# How an antibody holds the exposed strand of a DUF4387 protein

## The target and its site

The target was a DUF4387 domain-containing protein from Thermoprotei, a group of archaea; the sequence may be one domain of it. The binder was an antibody Fv, a heavy and a light variable domain. Residues are numbered sequentially along each chain shown. The structures here were modelled, and the changes in binding are a computer's predictions; nothing was measured.

Target sequence: MVKLYEVARVIRTKNAGPFKLTIDIFLNDVNSYMKLKSKLSKELIAKLYNIREELIEGIYFVDSVLGVKITIIKDVPSDDLRCTDVYGAQQHGPLIDLELD

Starting design: VH: QVQLVQSGGGLVQPGGSLRVSCAASGFTFTDYYMDWVRQAPGKGFEWVGRSRAKFADYTTEYAASVRGRFTISRHTSEDLLYLELNTVKTEDTAVYFCARVYPGTGGELRFTSYNDIWGQGTMVTVSS VL: DIQMTQSPSSVSASVGDRVIITCRASQGIINFLAWYQQKPGRAPRLLIYDASTLQSGVPSRFSGRGSGTEFTLTINSLQPEDFATYYCQQYFSSSTTFGGGTKVEIK

Predicted structure:
Amino acid sequence: MVKLYEVARVIRTKNAGPFKLTIDIFLNDVNSYMKLKSKLSKELIAKLYNIREELIEGIYFVDSVLGVKITIIKDVPSDDLRCTDVYGAQQHGPLIDLELD
Amino acid sequence: QVQLVQSGGGLVQPGGSLRVSCAASGFTFTDYYMDWVRQAPGKGFEWVGRSRAKFADYTTEYAASVRGRFTISRHTSEDLLYLELNTVKTEDTAVYFCARVYPGTGGELRFTSYNDIWGQGTMVTVSS
Amino acid sequence: DIQMTQSPSSVSASVGDRVIITCRASQGIINFLAWYQQKPGRAPRLLIYDASTLQSGVPSRFSGRGSGTEFTLTINSLQPEDFATYYCQQYFSSSTTFGGGTKVEIK
Repeated sequence: MVKLYEVARVIRTKNAGPFKLTIDIFLNDVNSYMKLKSKLSKELIAKLYNIREELIEGIYFVDSVLGVKITIIKDVPSDDLRCTDVYGAQQHGPLIDLELD
Repeated sequence: QVQLVQSGGGLVQPGGSLRVSCAASGFTFTDYYMDWVRQAPGKGFEWVGRSRAKFADYTTEYAASVRGRFTISRHTSEDLLYLELNTVKTEDTAVYFCARVYPGTGGELRFTSYNDIWGQGTMVTVSS
Repeated sequence: DIQMTQSPSSVSASVGDRVIITCRASQGIINFLAWYQQKPGRAPRLLIYDASTLQSGVPSRFSGRGSGTEFTLTINSLQPEDFATYYCQQYFSSSTTFGGGTKVEIK
């Protein structure tokens, strides 16, 4: 069982306006990248973040840099005190423990 | 004010054991990956291993040269990092440094990164 | 492991000289490269990270360039306090590795 944090170099989040979050993941090697690419779906991300699948705007794969971009629509604006995430770090939380077979 | 202060070290016979320690201050120790890096006399650096941070349950990685012989651990309430050297060989003779791994800045979390803060080093000599 | 090869192994230079140190990776590492300075009996000091970004408190005469497999550290006007050994480090993989070092001696 391999966790995403064991095979990723960086997870980066960015607010795209008050209602969108983008998550970039850069993988260490091609094998881990291909495993993530085959496993990742809107349904999986919705389950991990405990949100409706419709809030997952897209998942984009960039083979040349072993990178994945995920765009999520937020129910709550990013500057709202009701956000439970610490800036950047907790918005990665549901993904960093993702198991890759 | 951020610093790593090392202790322990000394002379040990081949096949023996030794523990070196690293005390962290001025930062939230549990949030940082921590490395051990060694430098043999007159040589460059060799990464020894890593303790991950609290989010990763302090899991460890080791260089192949020490895997199965060395153990990295933490005493988190005391902000202490340990390296236990077991079944030591003459090739393990080096200055051992603890070093903080830079985790990234807001919106970014690095799982592979450089070392921004280093301890002063602790000499370990493996000799009969 | 990714091998890091530094050149030259040593250089002798005068105050005011421009010194260029090269580090080559055995495979592409994008910009996941740092440069360190180490004086005798001391811990290393981070100079440059992400190939070209200067660490806070490091003099601007130090600069870094490169991406992929070839990287350089430049000291534009060597000062007496720059006598040291310089090391590169790749952190592209979790098994981080260092170059063999370049000793800079002041005449």

The site centred on a target strand, Arg9 to Thr13, with Ala8 leading into it. Around it lay helix residues Tyr5, Glu6, His92 and Ile96, and loop residues Asn28 and Ala89. It therefore mixed open backbone, two arginines and a few greasy or aromatic patches.

In the starting model, the third heavy loop (CDR-H3) ran along the strand. The backbones of heavy Gly107, Leu109 and Phe111 hydrogen-bonded with those of target Thr13, Ile11 and Arg9, and the backbone of heavy Thr112 also bonded with that of Arg9. The Phe111 side chain lay across Tyr5, Ala8, Arg9, Val10, Ile11 and Ile96. Heavy Glu108 formed a salt bridge with target Arg12, and Leu109 touched His92. In the second heavy loop (CDR-H2), Arg52, Phe55 and Ala56 leaned on target Tyr5. Light Phe32 and Phe92 covered target Arg9.

## Heavy loops and the light chain around Tyr5 and Arg9

Trial 1. The predicted grip of the heavy Phe55→Met + light Phe92→Glu variant on the target loosened greatly, and the baseline stayed as it was. Phe55 had touched target Tyr5 and Ile96; light Phe92 had covered Arg9 and bonded to it through its backbone. The model found no reliable pose for the variant. Glutamate could in principle attract Arg9, but it has no aromatic ring to lay over it, which may have mattered more.

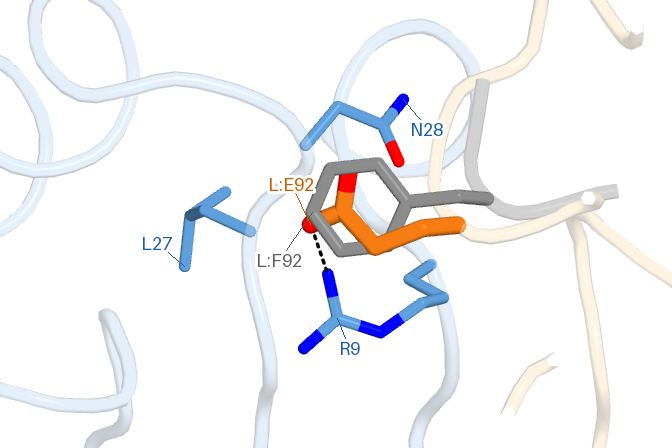
Close-up of light Phe92→Glu near target Arg9, Leu27 and Asn28, with the old side chain gray, the new one orange and the target's residues blue. Here and below, any dashes link polar atoms that lie close in one sampled model; a bond that most other predictions lack is treated as absent in the text.

Trial 2. If heavy Phe55→Trp + Glu108→Leu + Leu109→Phe + Phe111→Pro is tested, it should come out far behind the baseline, which was kept. All four positions touched the target before, and the variant had no dependable pose. One likely contributor was proline at 111, which removes the aromatic ring and stiffens the backbone in the middle of the strand contact. The other three edits cannot be judged separately.

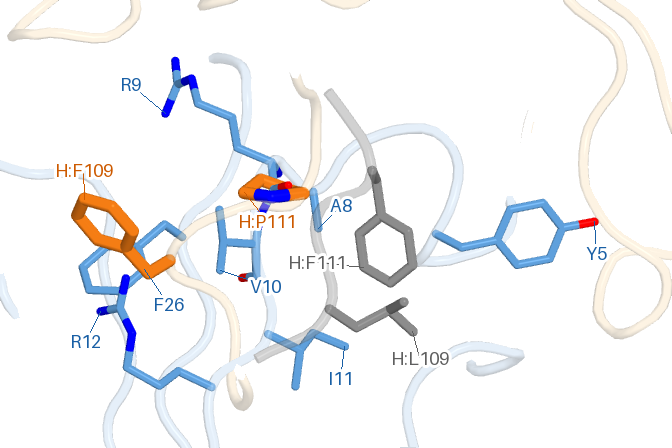
Close-up of heavy Phe111→Pro and Leu109→Phe, laid onto the earlier design's pose, near target Tyr5, Arg9, Ile11 and Arg12.

Trial 3. Annotation // heavy Phe55→Leu + Leu109→Asp // probably a much worse binder. The baseline did not change. Leu109 had rested on target His92 while its backbone paired with Ile11. Aspartate is smaller and charged, so it probably replaced that nonpolar contact poorly, though the loss of the Phe55 ring came with it.

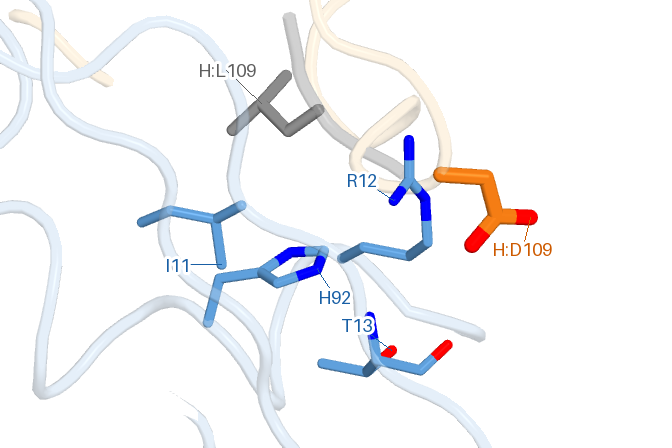
Close-up of heavy Leu109→Asp, laid onto the earlier design's pose, near target Ile11, Arg12, Thr13 and His92.

Trial 4. The predicted grip of the heavy Tyr33→Phe + Glu108→Ile + Leu109→Val + light Phe92→Ile variant loosened greatly, so none of the four was carried forward. Heavy Tyr33, in the first heavy loop, had only grazed target Tyr5. Glu108 had done more, pairing its negative charge with Arg12 and touching Val10. Isoleucine has no charge to offer Arg12, a plausible part of the loss.

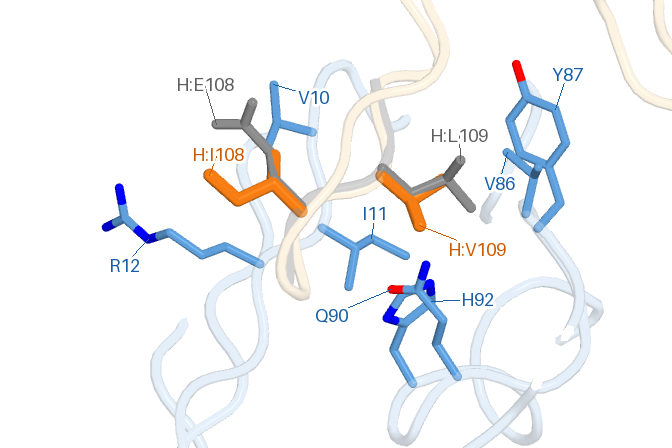
Close-up of heavy Leu109→Val and Glu108→Ile near target Val10, Ile11, Arg12 and His92.

## The aromatic side chains over the strand

Trial 5. If heavy Phe111→Ala + light Phe92→Glu is tested, it should come out far behind the baseline, which stood. Phe111 had the widest reach of any binder side chain, touching six target residues. Alanine keeps almost none of that surface, which probably hurt. Light Phe92→Glu had already appeared in a failed pair, so the blame may be shared.

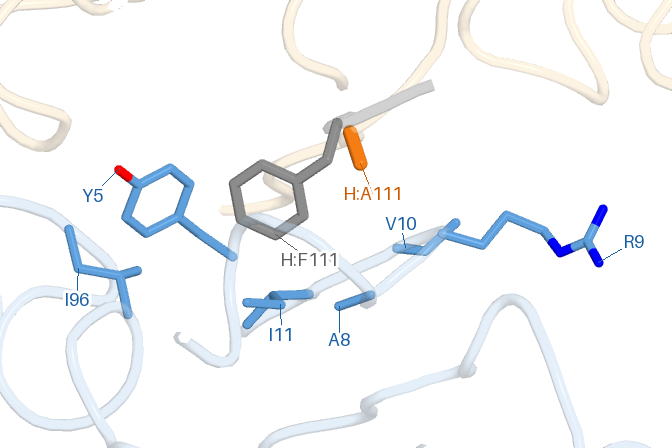
Close-up of heavy Phe111→Ala near target Tyr5, Ala8, Arg9, Val10, Ile11 and Ile96.

Trial 6. Annotation // heavy Thr59→Asp + Leu109→Gly // probably a much worse binder. The baseline was retained. Thr59, in the second heavy loop, had made only marginal contact with target Tyr5. Glycine at 109 has no side chain to set against His92, and that loss is the likelier cost, although the new charge at 59 cannot be excluded.

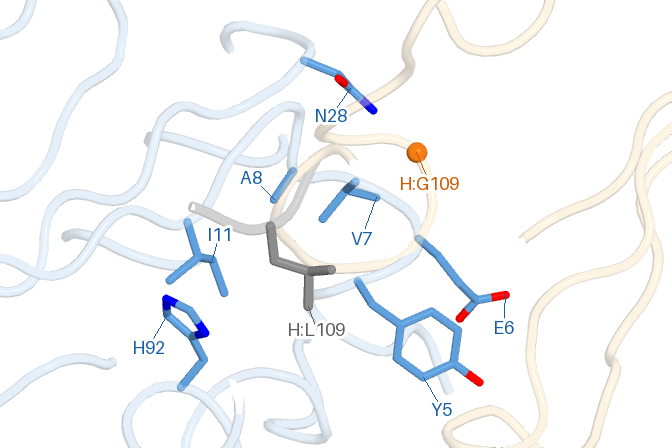
Close-up of heavy Leu109→Gly, laid onto the earlier design's pose, near target Tyr5, Ile11, Asn28 and His92.

Trial 7. The predicted grip of the heavy Ala56→Phe + light Phe92→His variant loosened greatly, and the baseline went on unaltered. Small Ala56 had sat against target Tyr5, where phenylalanine needs much more room. Histidine at light 92 is aromatic, but smaller and more polar than phenylalanine, so it may have covered Arg9 less well. The pair does not show which edit did the harm.

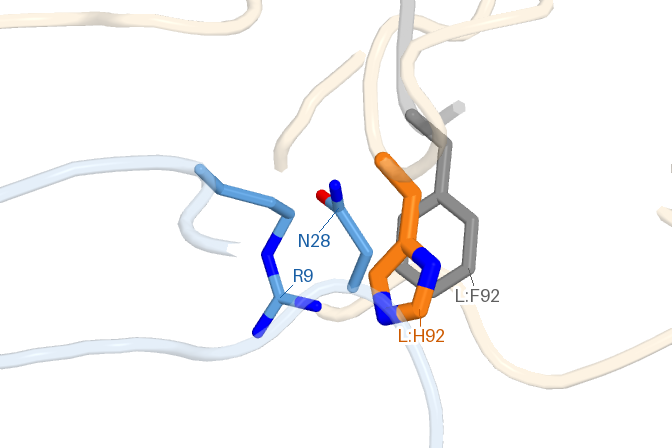
Close-up of light Phe92→His near target Arg9 and Asn28.

Trial 8. If heavy Ala56→Val + Arg110→Asp + Phe111→Met + light Phe92→Leu is tested, it should come out far behind the baseline, which held. Arg110 had only skimmed target Arg9 and Val10, whereas Phe111 and light Phe92 had both covered Arg9. Methionine and leucine are greasy but not aromatic, and losing two rings at once may explain much of the drop.

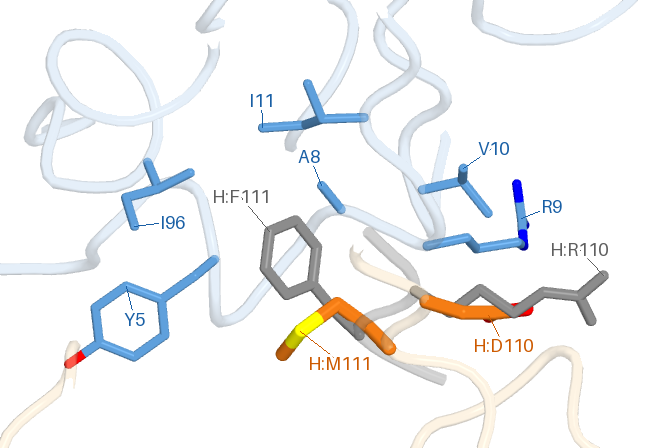
Close-up of heavy Phe111→Met and Arg110→Asp, laid onto the earlier design's pose, near target Tyr5, Arg9, Val10 and Ile11.

## The second heavy loop over Tyr5

Trial 9. Annotation // heavy Arg52→Lys + Thr59→Leu // probably a much worse binder. Neither edit was kept. Arg52 had lain against target Tyr5. Lysine keeps the positive charge but lacks arginine's broad, flat head group, which may suit an aromatic ring better. Leucine at 59 was also bulkier than threonine, so the result is not Arg52's alone.

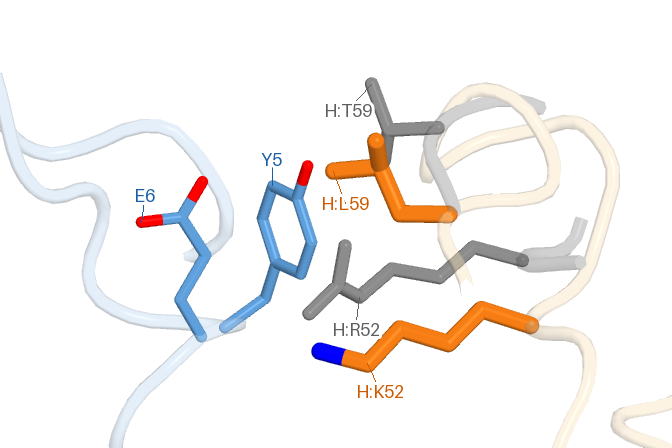
Close-up of heavy Arg52→Lys and Thr59→Leu near target Tyr5 and Glu6.

Trial 10. The predicted grip of the heavy Ala56→Pro + Thr59→Ala variant loosened greatly, leaving the baseline in place. Both residues faced target Tyr5, Ala56 in firm contact and Thr59 at the margin. Proline restricts the backbone, which might have disturbed the loop. With no trustworthy pose, the contacts could not settle it.

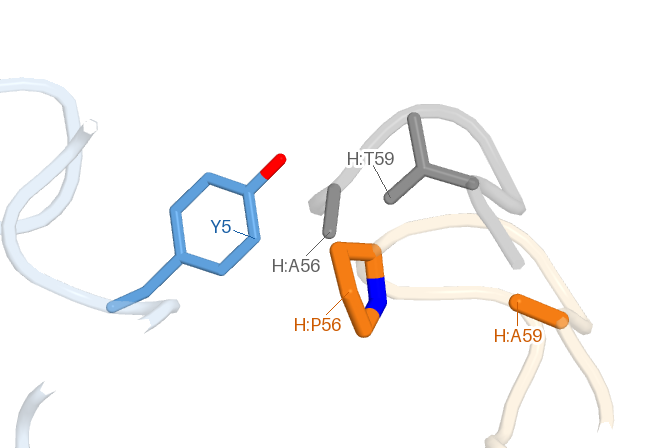
Close-up of heavy Ala56→Pro and Thr59→Ala near target Tyr5.

## The third heavy loop along the strand

Trial 11. If heavy Leu109→Ile + Thr112→Ile is tested, it should come out ahead of the baseline, by a plain margin. Both edits were carried forward. Ile109 kept the backbone pairing with target Ile11 and the contact with His92, and added Tyr87. Ile112 no longer showed its backbone bond with Arg9, but its side chain now touched Arg9 and Asn28. The extra nonpolar surface probably helped, with credit shared between the two.

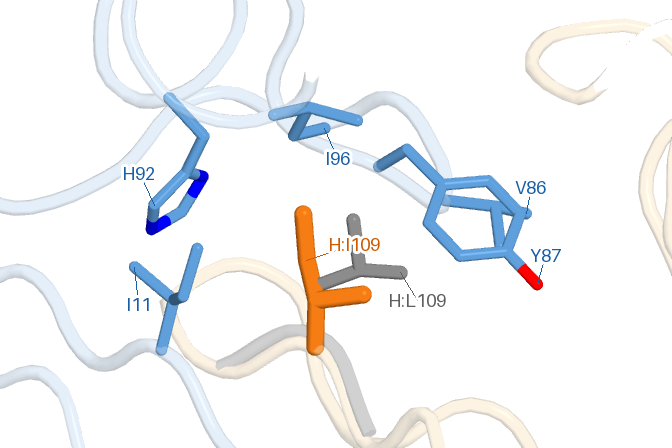
Close-up of heavy Leu109→Ile near target Ile11, Val86, Tyr87, His92 and Ile96.

Trial 12. Annotation // heavy Gly107→Ile + Phe111→Ile // probably a much worse binder than the new baseline, which stayed. Gly107 had paired backbone to backbone with target Thr13, while Phe111 still spanned Tyr5, Ala8, Arg9 and Ile11. Isoleucine puts a bulky side chain at 107 and removes the ring at 111. Either change could have cost the pose.

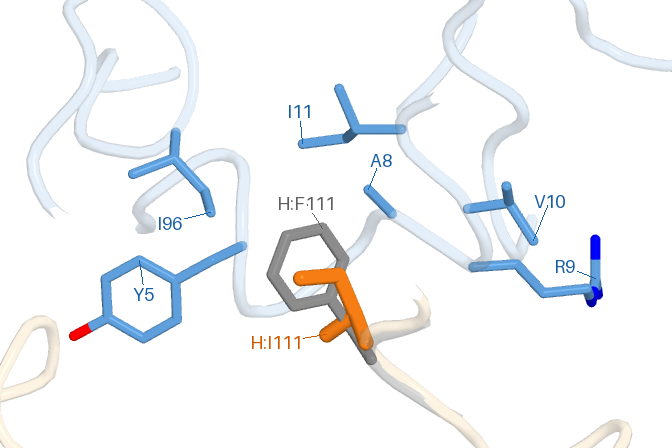
Close-up of heavy Phe111→Ile near target Tyr5, Ala8, Arg9, Ile11 and Ile96.

Trial 13. The predicted grip of the heavy Asp31→Asn + Ile109→Val + light Phe92→Ser + Ser93→Tyr variant loosened greatly, so the baseline was unchanged. Here the pose was dependable. Val109 kept its pairing with target Ile11 and touched more neighbours, and heavy Tyr33 and Phe111 gained contact with Tyr87. Asn31 exchanged a backbone bond to Tyr87 for contact with Asp85, and Tyr93 only grazed Asn28. Ser92 kept its backbone bond to Arg9 but lost the ring's cover. That loss may have counted, yet the contacts do not explain so large a drop.

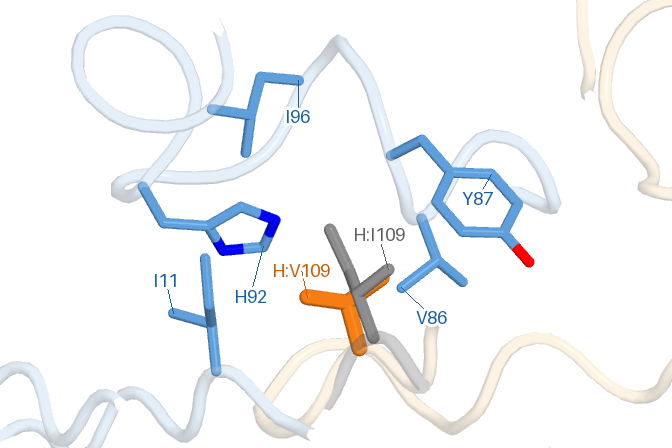
Close-up of heavy Ile109→Val near target Ile11, Val86, Tyr87, His92 and Ile96.

Trial 14. If heavy Tyr32→Val + Phe55→Gln + Ile109→Leu + Phe111→Gln is tested, it should come out far behind the baseline, which remained. Tyr32, in the first heavy loop, had brushed target Val86 and Tyr87. Phe55 and Phe111 had both met Tyr5. Glutamine is polar and has no ring, so two such swaps probably weakened the nonpolar contact. Restoring Leu109 cannot be judged in this company.

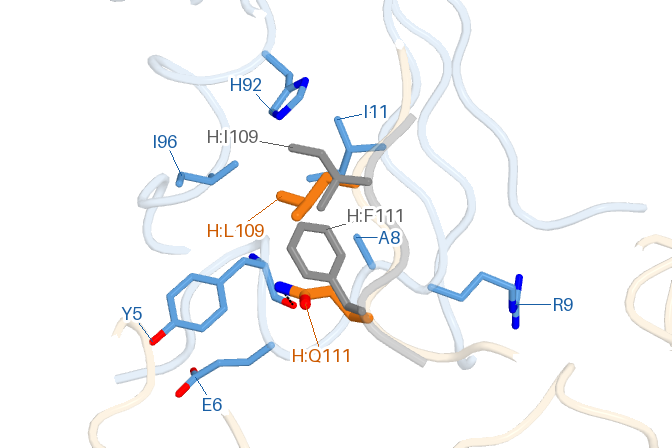
Close-up of heavy Phe111→Gln and Ile109→Leu near target Tyr5, Arg9, Ile11, His92 and Ile96.

Trial 15. Annotation // heavy Arg52→Met + Phe55→Leu + Gly107→Val + light Phe32→Tyr // probably a much worse binder. All four edits were dropped. Arg52 and Phe55 had held target Tyr5, Gly107 had paired with Thr13, and light Phe32 had covered Arg9. Valine adds bulk where glycine had none, a possible cause among several.

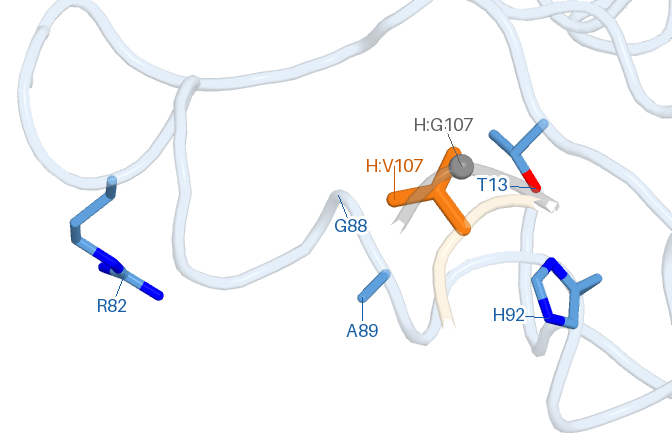
Close-up of heavy Gly107→Val near target Thr13, Arg82, Gly88, Ala89 and His92.

Trial 16. The predicted grip of the heavy Ala56→Pro + Gly107→Ser variant loosened, plainly but less drastically than in most trials, and the baseline was kept. Pro56 still touched target Tyr5, and Ser107 kept its backbone bonding with Thr13. Light Ile30 even gained contact with Val65. However, heavy Arg52 lost its place against Tyr5, which may account for part of the decline.

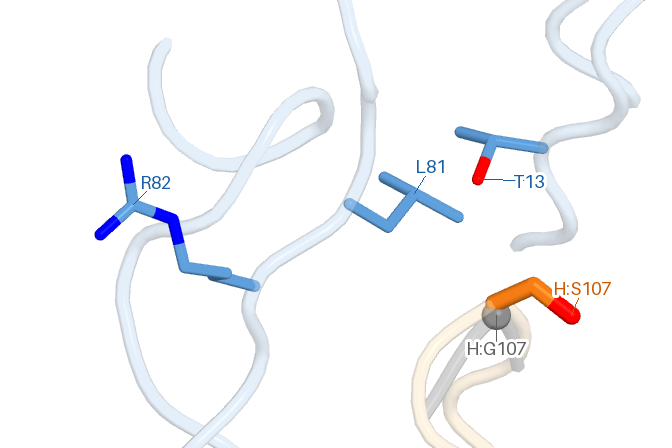
Close-up of heavy Gly107→Ser near target Thr13, Leu81 and Arg82.

Trial 17. If heavy Glu108→Trp + Phe111→Val is tested, it should come out far behind the baseline, which stood again. Glu108 had bridged to target Arg12 and touched Val10. Tryptophan offers a large surface but no negative charge for Arg12, and valine gives up the ring at 111. Both losses probably contributed.

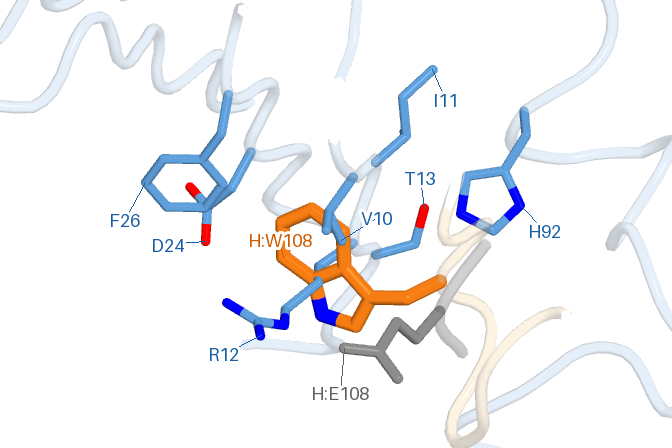
Close-up of heavy Glu108→Trp, laid onto the earlier design's pose, near target Val10, Arg12, Phe26 and His92.

## The light chain beside Arg9

Trial 18. Annotation // heavy Pro103→Lys + light Ile30→Glu + Phe32→Leu + Phe92→Tyr // probably a better binder, by a plain margin. All four edits joined the baseline. Tyr92 kept both the ring against target Arg9 and the backbone bond to it, and Leu32 still touched Arg9. Lys103 gave up Pro103's contact with Tyr87, while position 30 touched nothing before or after. The contacts do not explain the gain, and no single edit can claim it.

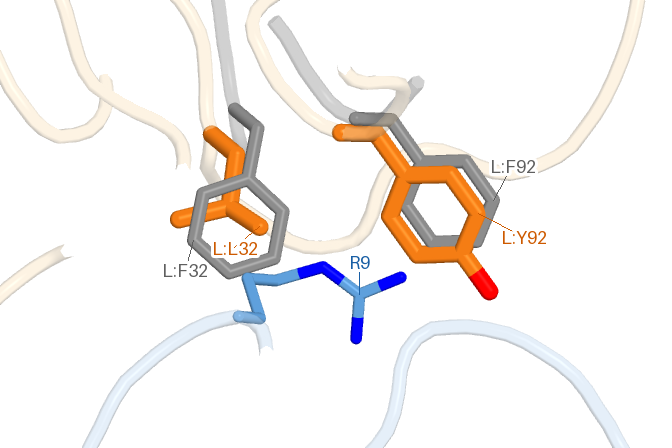
Close-up of light Phe92→Tyr and Phe32→Leu near target Arg9.

## The complete interface

The baseline after trial 18 was the best design overall, predicted to bind far better than the start. It carried heavy Pro103→Lys, Leu109→Ile and Thr112→Ile with light Ile30→Glu, Phe32→Leu and Phe92→Tyr.

Final design: VH: QVQLVQSGGGLVQPGGSLRVSCAASGFTFTDYYMDWVRQAPGKGFEWVGRSRAKFADYTTEYAASVRGRFTISRHTSEDLLYLELNTVKTEDTAVYFCARVYKGTGGEIRFISYNDIWGQGTMVTVSS VL: DIQMTQSPSSVSASVGDRVIITCRASQGIENLLAWYQQKPGRAPRLLIYDASTLQSGVPSRFSGRGSGTEFTLTINSLQPEDFATYYCQQYYSSSTTFGGGTKVEIK

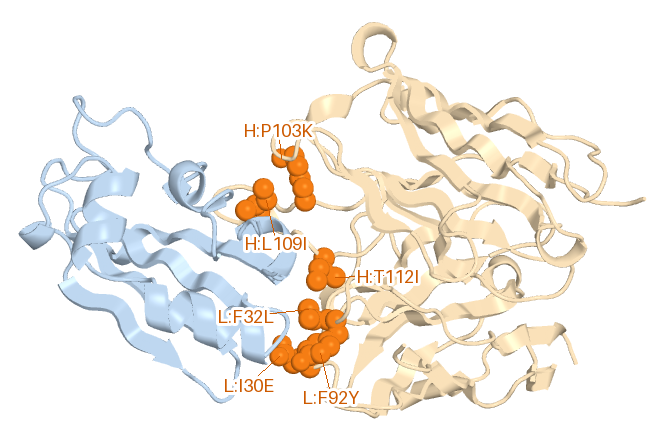
The whole final complex, with the target pale blue, the binder pale orange and the side chains that differ from the start shown as orange spheres.

## What this target wants from a binder

The predictions favor a third heavy loop that pairs its backbone with the target strand from Arg9 to Thr13. Phenylalanine at heavy 111 looks central: alanine, proline, valine, isoleucine, methionine and glutamine all fared far worse, though always alongside other edits. Glutamate at 108 suits target Arg12, and uncharged replacements are best avoided. Glycine at 107 is the safest choice, since isoleucine, valine and serine all came with losses. Isoleucine at 109 and 112 is favored as a pair.

Over target Tyr5, the predictions favor keeping heavy Arg52, Phe55 and small Ala56. No replacement there helped, but none was tried alone.

Beside target Arg9, light position 92 appears to want a large ring, phenylalanine or tyrosine; acidic, small, aliphatic and histidine replacements all sat in losing groups. Light 32 tolerated leucine within a winning group. Heavy Arg110 ended near like-charged target Arg12, but the only edit there, to aspartate, came in a losing group of four, so whether another residue would serve better remains open.